Mutating a nanobody against a MarR family regulator

The target is a MarR family winged helix-turn-helix transcriptional regulator from an unclassified Rhizobium.

Target sequence: MSQSLYDQMNLLTRKVRKVFDHHARARGITLARGRLLRLLGAASEGLPQNVIAQEIEVEGPTLVRMLDGLEAQGYLFRESDPGDRRVKLVRLTEEGRRQSAEVEALAQAFRARLQEGLAPEDVAAFERVIVMMSKNVEALA

Starting nanobody sequence: QVQLQESGGGLVQPGGSLRLSCAASGSVLSNYLVGWYRQPPGKQREWVATITTGGNTFYADSVKGRFAISRDNAKNTVYLQMNDLKPEDTAVYYCNALGGYSKSWGQGTQVTVSS

Here is the predicted structure of the unmutated complex.
């Protein structure tokens, strides 16, 4: 009996996360910290904490602990938004950007290994499927 | 690499409304964290609003209740509906999209609120 496409996608995603987490832990990085550093590496203008929590899918208190730890290590800082002092934007320091780049390099190498042996046309077809399913999900919301 | 095109800016009287558009090509915008920022004359760029990949919306307190960010997947476009505009809302408005570890910015669209 074959599993549904949805079940297979879920299983694949879980396997990928587990393997990636194993490799990241060898470098002293949890999956959650890695996702945080990658997000902040792209967000040069900074992001509010509540946006970050939602985007990386962690509870607010968990995110606060992660941010405090990284700030203590000198990887990030909080600063008030110029337009609203109550908004705290999280930004990487120079050292934090270096850490983010290391995580990105790990992610890139992992993706390259994941895609070994795939024909370009199969990758393109998969991208089309993801686009259509994303649109269908948005239509159901 | 997503390419962004902002539009909808202009001159409007206090209390008026404008809708800014951030149209994307090259990728599916709903898979990106999309934000609106603004740069008032002579000031630093400041955060205005964000819609997450999951569809959750967030606003700076200065615009909460007056501005609404939304997404139209059929048009691959994110909107910023700006109501009850005030002179302090005068700025160049920029959208950006964050996905994976890439980012893209639009070119900006001028909003001027003046009587």
């Amino acid at each position: 009996m074959s599993q549904s496409l949805y079940d297979q996608m879920n299983l694949l995603t879980r396997k990928v996360r587990k393997v990636f987490d194993h490799h990241a832990r060898a470098r002293g990085i949890t999956l959650a910290r890695g996702r945080l550093l990658r997000l902040l590496g792209a967000a040069s203008e900074g992001l509010p904490q509540n946006v970050i929590a939602q985007e990386i899918e962690v509870e607010g208190p968990t995110l606060v602990r992660m941010l405090d730890g990284l700030e203590a290590q000198g990887y990030l800082f909080r600063e008030s938004d110029p337009g609203d002092r109550r908004v705290k934007l999280v930004r990487l320091t120079e050292e934090g950007r270096r850490q983010s780049a290391e995580v990105e390099a790990l992610a890139q190498a992992f993706r390259a290994r994941l895609q070994e042996g795939l024909a370009p046309e199969d990758v393109a077809a998969f991208e089309r499927v993801i686009v259509m399913m994303s649109k269908n999900v948005e239509a159901l919301a | 690499q997503v390419q962004l095109q902002e539009s909808g800016g202009g001159l409007v009287q206090p209390g008026g409304s404008l809708r800014l558009s951030c149209a994307a090509s090259g990728s599916v915008l709903s898979n990106y964290l999309v934000g609106w920022y603004r740069q008032p004359p002579g000031k630093q760029r400041e955060w205005v609003a964000t819609i997450t990949t999951g569809g959750n919306t967030f606003y700076a307190d200065s615009v909460k209740g007056r501005f609404a960010i939304s997404r139209d997947n059929a048009k691959n476009t994110v909107y910023l509906q700006m109501n009850d505009l005030k002179p302090e809302d005068t700025a160049v408005y920029y959208c950006n999209a964050l996905g994976g570890y890439s980012k893209s910015w639009g070119q900006g669209t001028q909003v001027t609120v003046s009587s």

All structures and binding outcomes here are computed predictions, not laboratory measurements.

Benchmarked against the starting nanobody, the Leu29Val design (numbering runs sequentially along each chain) ranks lower for predicted binding. Neither side chain at this CDR1 position makes steady contact with the target. The pose shifts, however: binder Tyr37 loses its hydrogen bond to the backbone of target Gly46, and binder Thr53 loses its packing and backbone hydrogen bond with target Glu55. The effect therefore seems indirect. The starting nanobody remains the reference, the best design so far and the one that receives the next mutation.

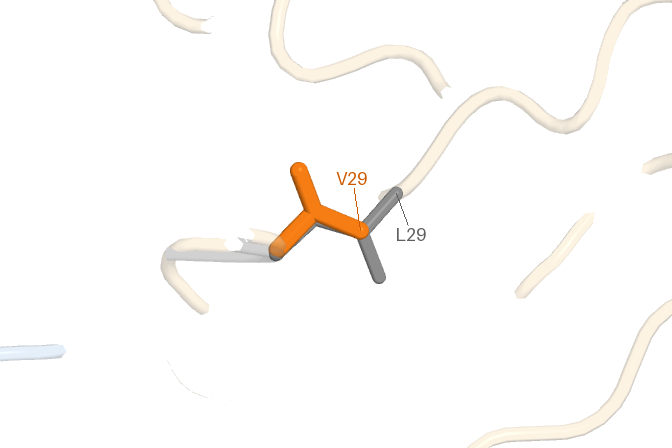
Leu29Val, with the old binder laid onto the new pose, shows the old side chain in gray and the new in orange, while target residues, blue in close-ups, are too distant to appear. Here and below, any dashes link polar atoms that lie close in one sampled model; a bond that most other predictions lack is treated as absent in the text.

Against the reference, Leu98Ile wins on predicted affinity. In CDR3, leucine rests against target Ala42, Ala43 and Leu47, whereas isoleucine touches only the alanines. Its branch lies closer to the backbone and may fit this small nonpolar patch better, though the contacts alone do not explain the gain. Ile98 is carried forward.

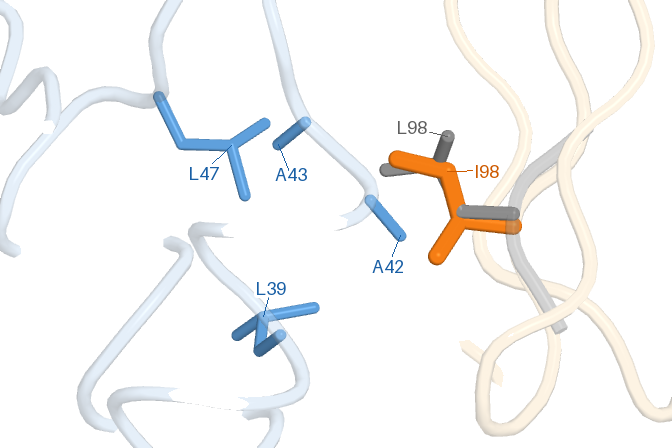
Leu98Ile is shown with target Leu39, Ala42, Ala43 and Leu47.

The predicted outcome of Leu29Val + Asn56Ser is a more stable complex. In CDR2, Asn56 only grazes target Gln54, while the shorter serine sits against it and forms a hydrogen bond. Binder position 29 still has no steady contact. Elsewhere, binder Val28 gains contact with target Ser134, binder Leu33 leaves target Leu47, and binder Ser62 loses a backbone hydrogen bond to target Asp84. The serine's new bond may help, but neither mutation is tested alone on this reference. Both are kept.

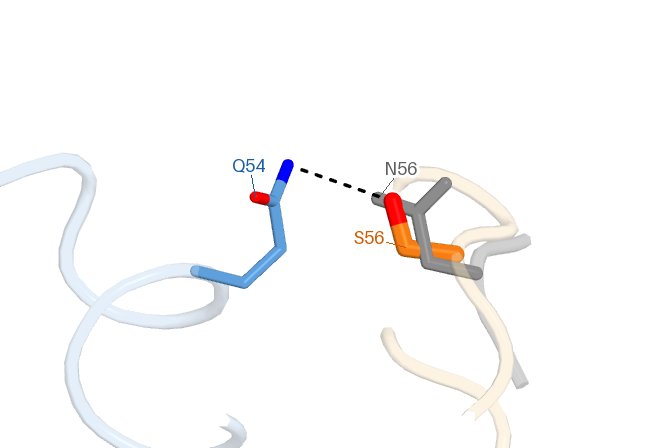
Asn56Ser is shown beside target Gln54.

For Ser102Lys, the call is worse predicted binding. Both the old and new CDR3 residues merely brush target Ala42, so the contacts offer no explanation. The reference keeps Ser102.

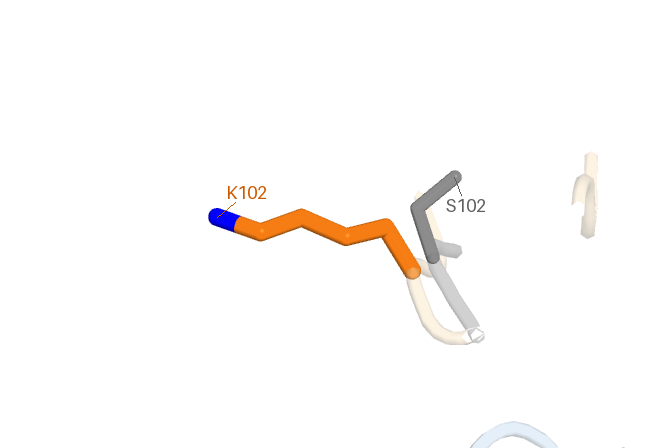
Ser102Lys is shown with no target residue near enough to draw.

In this model, Lys103Glu appears to leave the binder far worse at binding the target. Lys103 in CDR3 lies against target Ala42, but the mutant cannot be placed reliably, so its contacts are unknown. The charge reversal is poorly tolerated in this particular sequence, for no evident reason, and the reference stands.

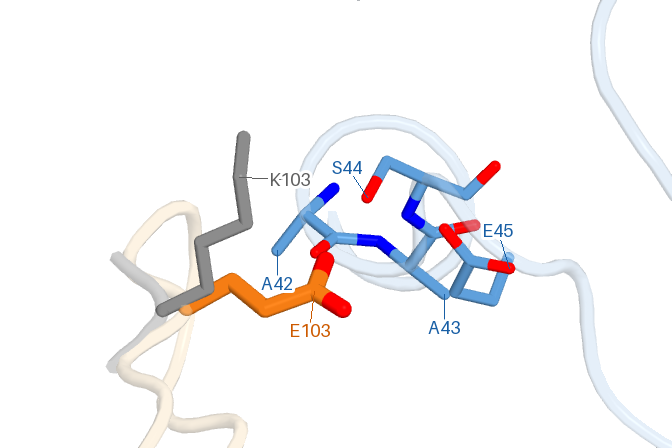
Lys103Glu, laid onto the earlier design's pose, is shown with target Ala42, Ala43, Ser44 and Glu45.

Once Gly99Val + Gly100Asn is introduced, the modelled interaction weakens. Of these CDR3 glycines, only Gly100 skims the target, at Arg38 and Ala42, and neither replacement makes steady contact. Binder Tyr101 trades its packing against target Ser100 and Glu104 for target Leu39, while binder Leu33 gains target Leu47 and Val51. Glycine permits backbone shapes that other residues resist, so the pair may alter how the loop presents its tyrosine. Neither mutation is kept.

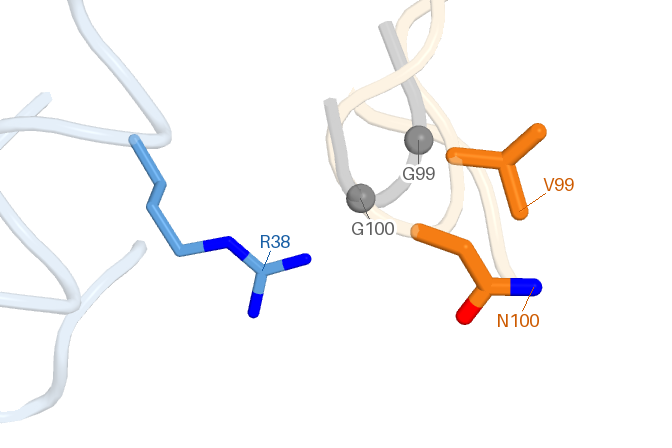
Gly99Val + Gly100Asn is shown with target Arg38.

Benchmarked against the reference, Ser30Asn + Thr52Phe ranks far lower for predicted binding. Beforehand, Ser30 in CDR1 touches and hydrogen bonds to target Glu138, and Thr52 in CDR2 rests against target Gln54. The mutant has no dependable pose. A phenyl ring might crowd the target helix where threonine fits, but the two effects cannot be separated. The reference is unchanged.

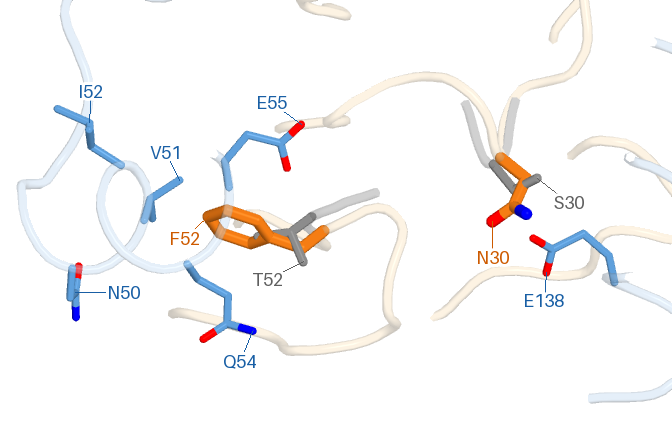
Ser30Asn + Thr52Phe, laid onto the earlier design's pose, is shown with target Asn50, Val51, Ile52, Gln54, Glu55 and Glu138.

Against the reference, Phe58Asn + Lys103Glu wins on predicted affinity. In CDR2, Phe58 lies across target Asn50, Val51 and Gln54. Asparagine keeps the valine contact and hydrogen bonds to both polar neighbours, which a phenyl ring cannot do. In CDR3, Glu103 retains the contact with target Ala42, adds target Ala43 and Ser44, and hydrogen bonds to that serine's side chain and backbone.

Other contacts adjust too. Binder Leu33 gains target Leu47 and Val51, and binder Tyr101 bonds to the backbone of target Ala101. Binder Val28 leaves target Ser134, while target Gln54 loses its contact with binder Thr52 and its hydrogen bond with binder Ser56. Lys103Glu alone is strongly unfavorable, so its effect evidently depends on context. Phe58Asn is not tested alone, and the pair enters the reference together.

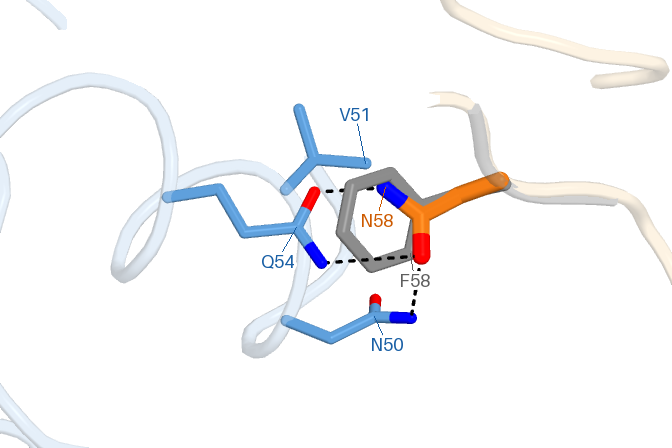
Phe58Asn is shown with target Asn50, Val51 and Gln54.

The predicted outcome of Asn58Asp + Tyr101Glu is a much less stable complex. In the reference, binder Asn58 bonds to target Asn50 and Gln54. Tyr101 in CDR3 lies against target Arg38, Gly41, Ser100 and Glu104, with hydrogen bonds to target Ser100 and the Ala101 backbone. No reliable pose emerges for the mutant. Aspartate lacks asparagine's hydrogen bond donor, and glutamate replaces a broad ring with a negative charge near target Glu104. Either could be costly, and both are dropped.

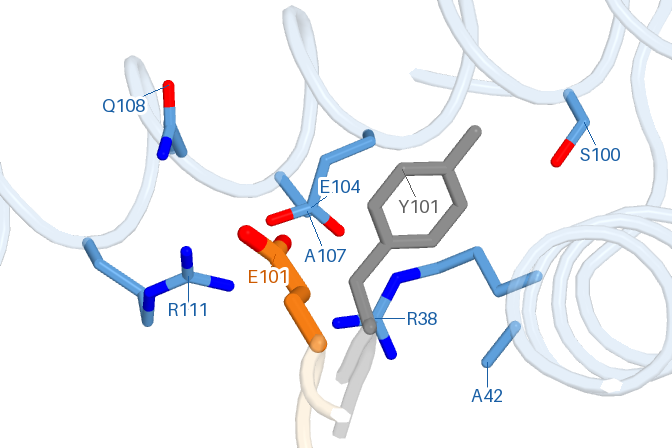
Tyr101Glu, laid onto the earlier design's pose, is shown with target residues including Arg38, Ser100 and Glu104.

For Thr53Ser + Tyr101Thr, the call is worse predicted binding. In CDR2, serine preserves both of Thr53's hydrogen bonds to target Glu55 but, lacking the methyl group, loses the packing. In CDR3, Thr101 keeps only target Glu104 from the tyrosine's broad footprint. Both smaller residues give up contact, so either may contribute, and neither is kept.

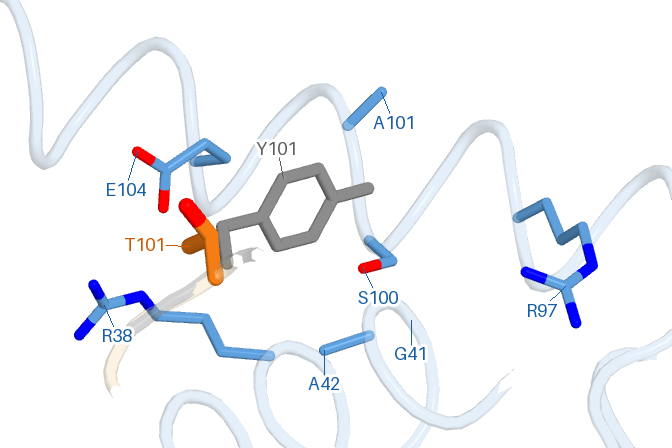
Tyr101Thr is shown with target residues including Arg38, Gly41, Ser100, Ala101 and Glu104.

In this model, Ser56Asn + Gly100Asn appears to leave binding about the same. Binder Asn56 rests against target Gln54 as serine does, and binder Asn100 grazes target Arg38 but no longer Ala42. Binder Asp61 loses its packing with target Arg86, and binder Tyr101 loses its packing with target Ser100 and its bond to the target Ala101 backbone. These losses seem tolerable or are offset. The reference stays as it is.

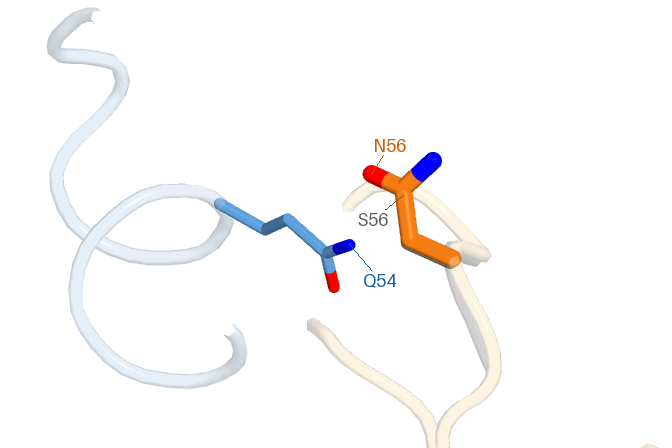
Ser56Asn is shown beside target Gln54.

Once Asn58Tyr + Gly100Asn is introduced, the modelled interaction weakens. Binder Tyr58 lies against target Asn50 and Val51 but lacks asparagine's hydrogen bonds to target Asn50 and Gln54. Binder Asn100 again only brushes target Arg38, and binder Tyr101 suffers the same losses as in the preceding design. Since that design ties with the reference, the lost bonds at binder position 58 are the likelier cause. Neither mutation is retained.

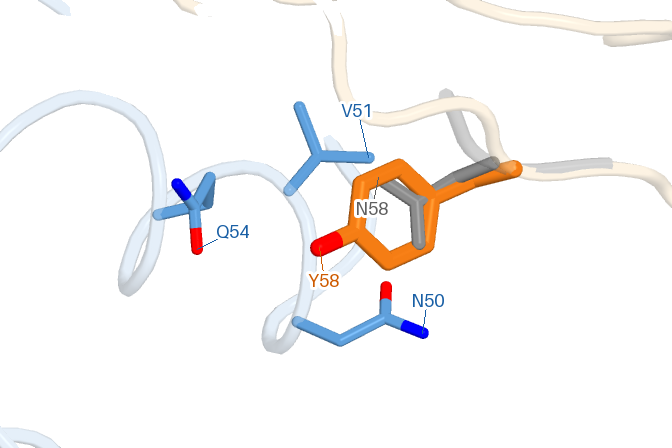
Asn58Tyr is shown with target Asn50, Val51 and Gln54.

Benchmarked against the reference, Val28Leu ranks higher for predicted binding. This CDR1 residue moves its contact from target Val131 to Lys135, one helical turn along. Leucine's extra reach may let it settle against the hydrocarbon part of the lysine. Binder Ser30 stops packing against target Glu138 but keeps its hydrogen bond. Leu28 joins the reference.

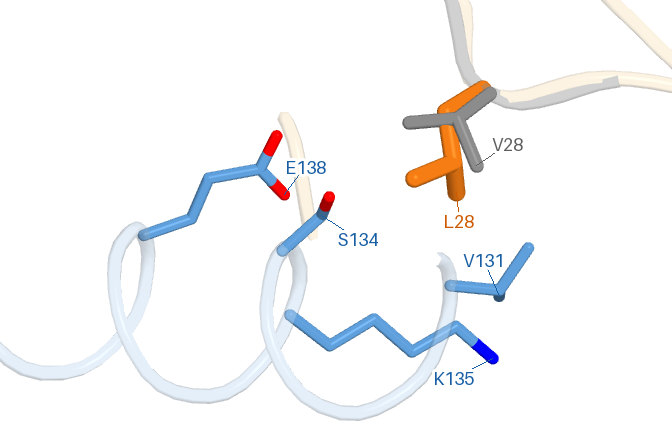
Val28Leu is shown with target Val131, Ser134, Lys135 and Glu138.

Against the reference, Ser56Gly roughly ties on predicted affinity. Serine rests against target Gln54, which glycine hardly reaches. The serine's hydrogen bond is already absent in this reference, and its remaining contact seems to add little. Binder Ser56 stays.

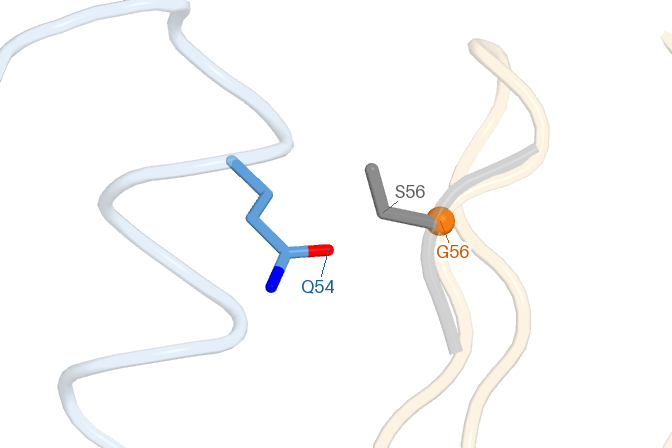
Ser56Gly is shown beside target Gln54.

The predicted outcome of Ser30Asn is a less stable complex. Asparagine keeps this CDR1 position's hydrogen bond to target Glu138 and adds packing, while binder Asn73 gains a bond to the same glutamate. The contacts do not explain the decline, a reminder that adding them need not improve a design. The reference keeps Ser30.

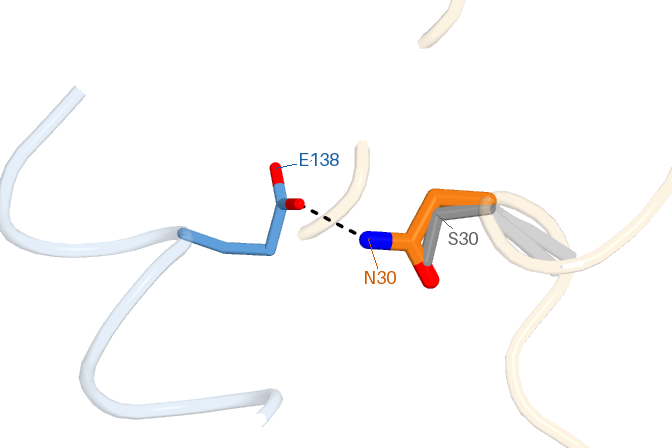
Ser30Asn is shown beside target Glu138.

For Leu33Lys + Glu103His, the call is far worse predicted binding. Leu33 in CDR1 lies against target Leu47, Val51 and Glu55, and Glu103 in CDR3 engages target Ala42 through Ser44. The mutant cannot be positioned with confidence. Lysine may bring a charge onto a largely nonpolar patch, and histidine may fail to reproduce the bonds to target Ser44, but neither effect is isolated. Both mutations are discarded.

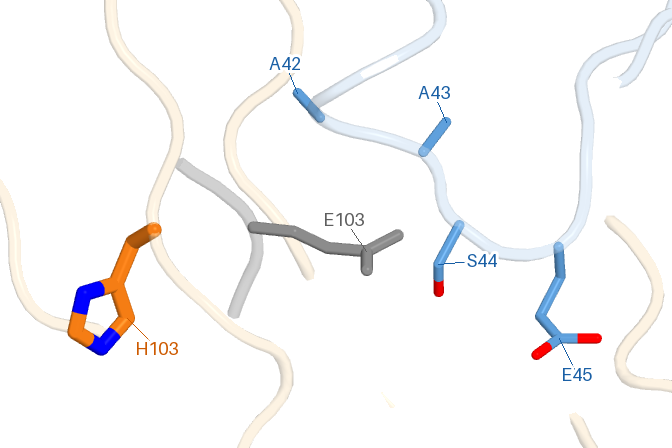
Glu103His is shown with target Ala42, Ala43, Ser44 and Glu45.

The best design overall carries Val28Leu + Leu29Val + Asn56Ser + Phe58Asn + Leu98Ile + Lys103Glu. Its predicted binding is far better than the starting nanobody's, and its interface is modelled with confidence.

Final sequence: QVQLQESGGGLVQPGGSLRLSCAASGSLVSNYLVGWYRQPPGKQREWVATITTGGSTNYADSVKGRFAISRDNAKNTVYLQMNDLKPEDTAVYYCNAIGGYSESWGQGTQVTVSS

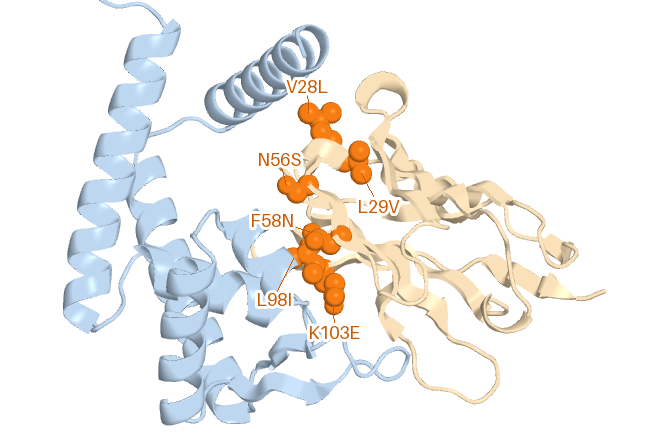
The final complex shows the target in pale blue and the binder in pale orange, with side chains that differ from the start as orange spheres.

Along the target helix spanning Asn50 to Glu55, the predictions favor a neutral amide at binder position 58, threonine at 53 and nonpolar leucine at 33. Binder position 56 is more forgiving. On the target's Ala42 to Ser44 stretch, they favor binder Ile98 and a hydrogen-bonding Glu103, the latter supported only alongside binder Asn58. Binder Tyr101 supplies a ring and hydroxyl between the target's Arg38 and Ser100 regions, while binder Leu28 and the small, polar Ser30 suit target Lys135 and Glu138. The binder's framework, including Tyr37, Arg45, Trp47 and Trp105, contacts the target's loops, though no mutation tests it.

The predictions argue against Asn30 and Lys102 in the binder, and against Val29 as a lone change to the starting sequence. With less certainty, because these mutations come in pairs, they also favor avoiding aromatic bulk at binder positions 52 and 58, charge at 33, 58 and 101, a small residue at 101, and replacement of both Gly99 and Gly100.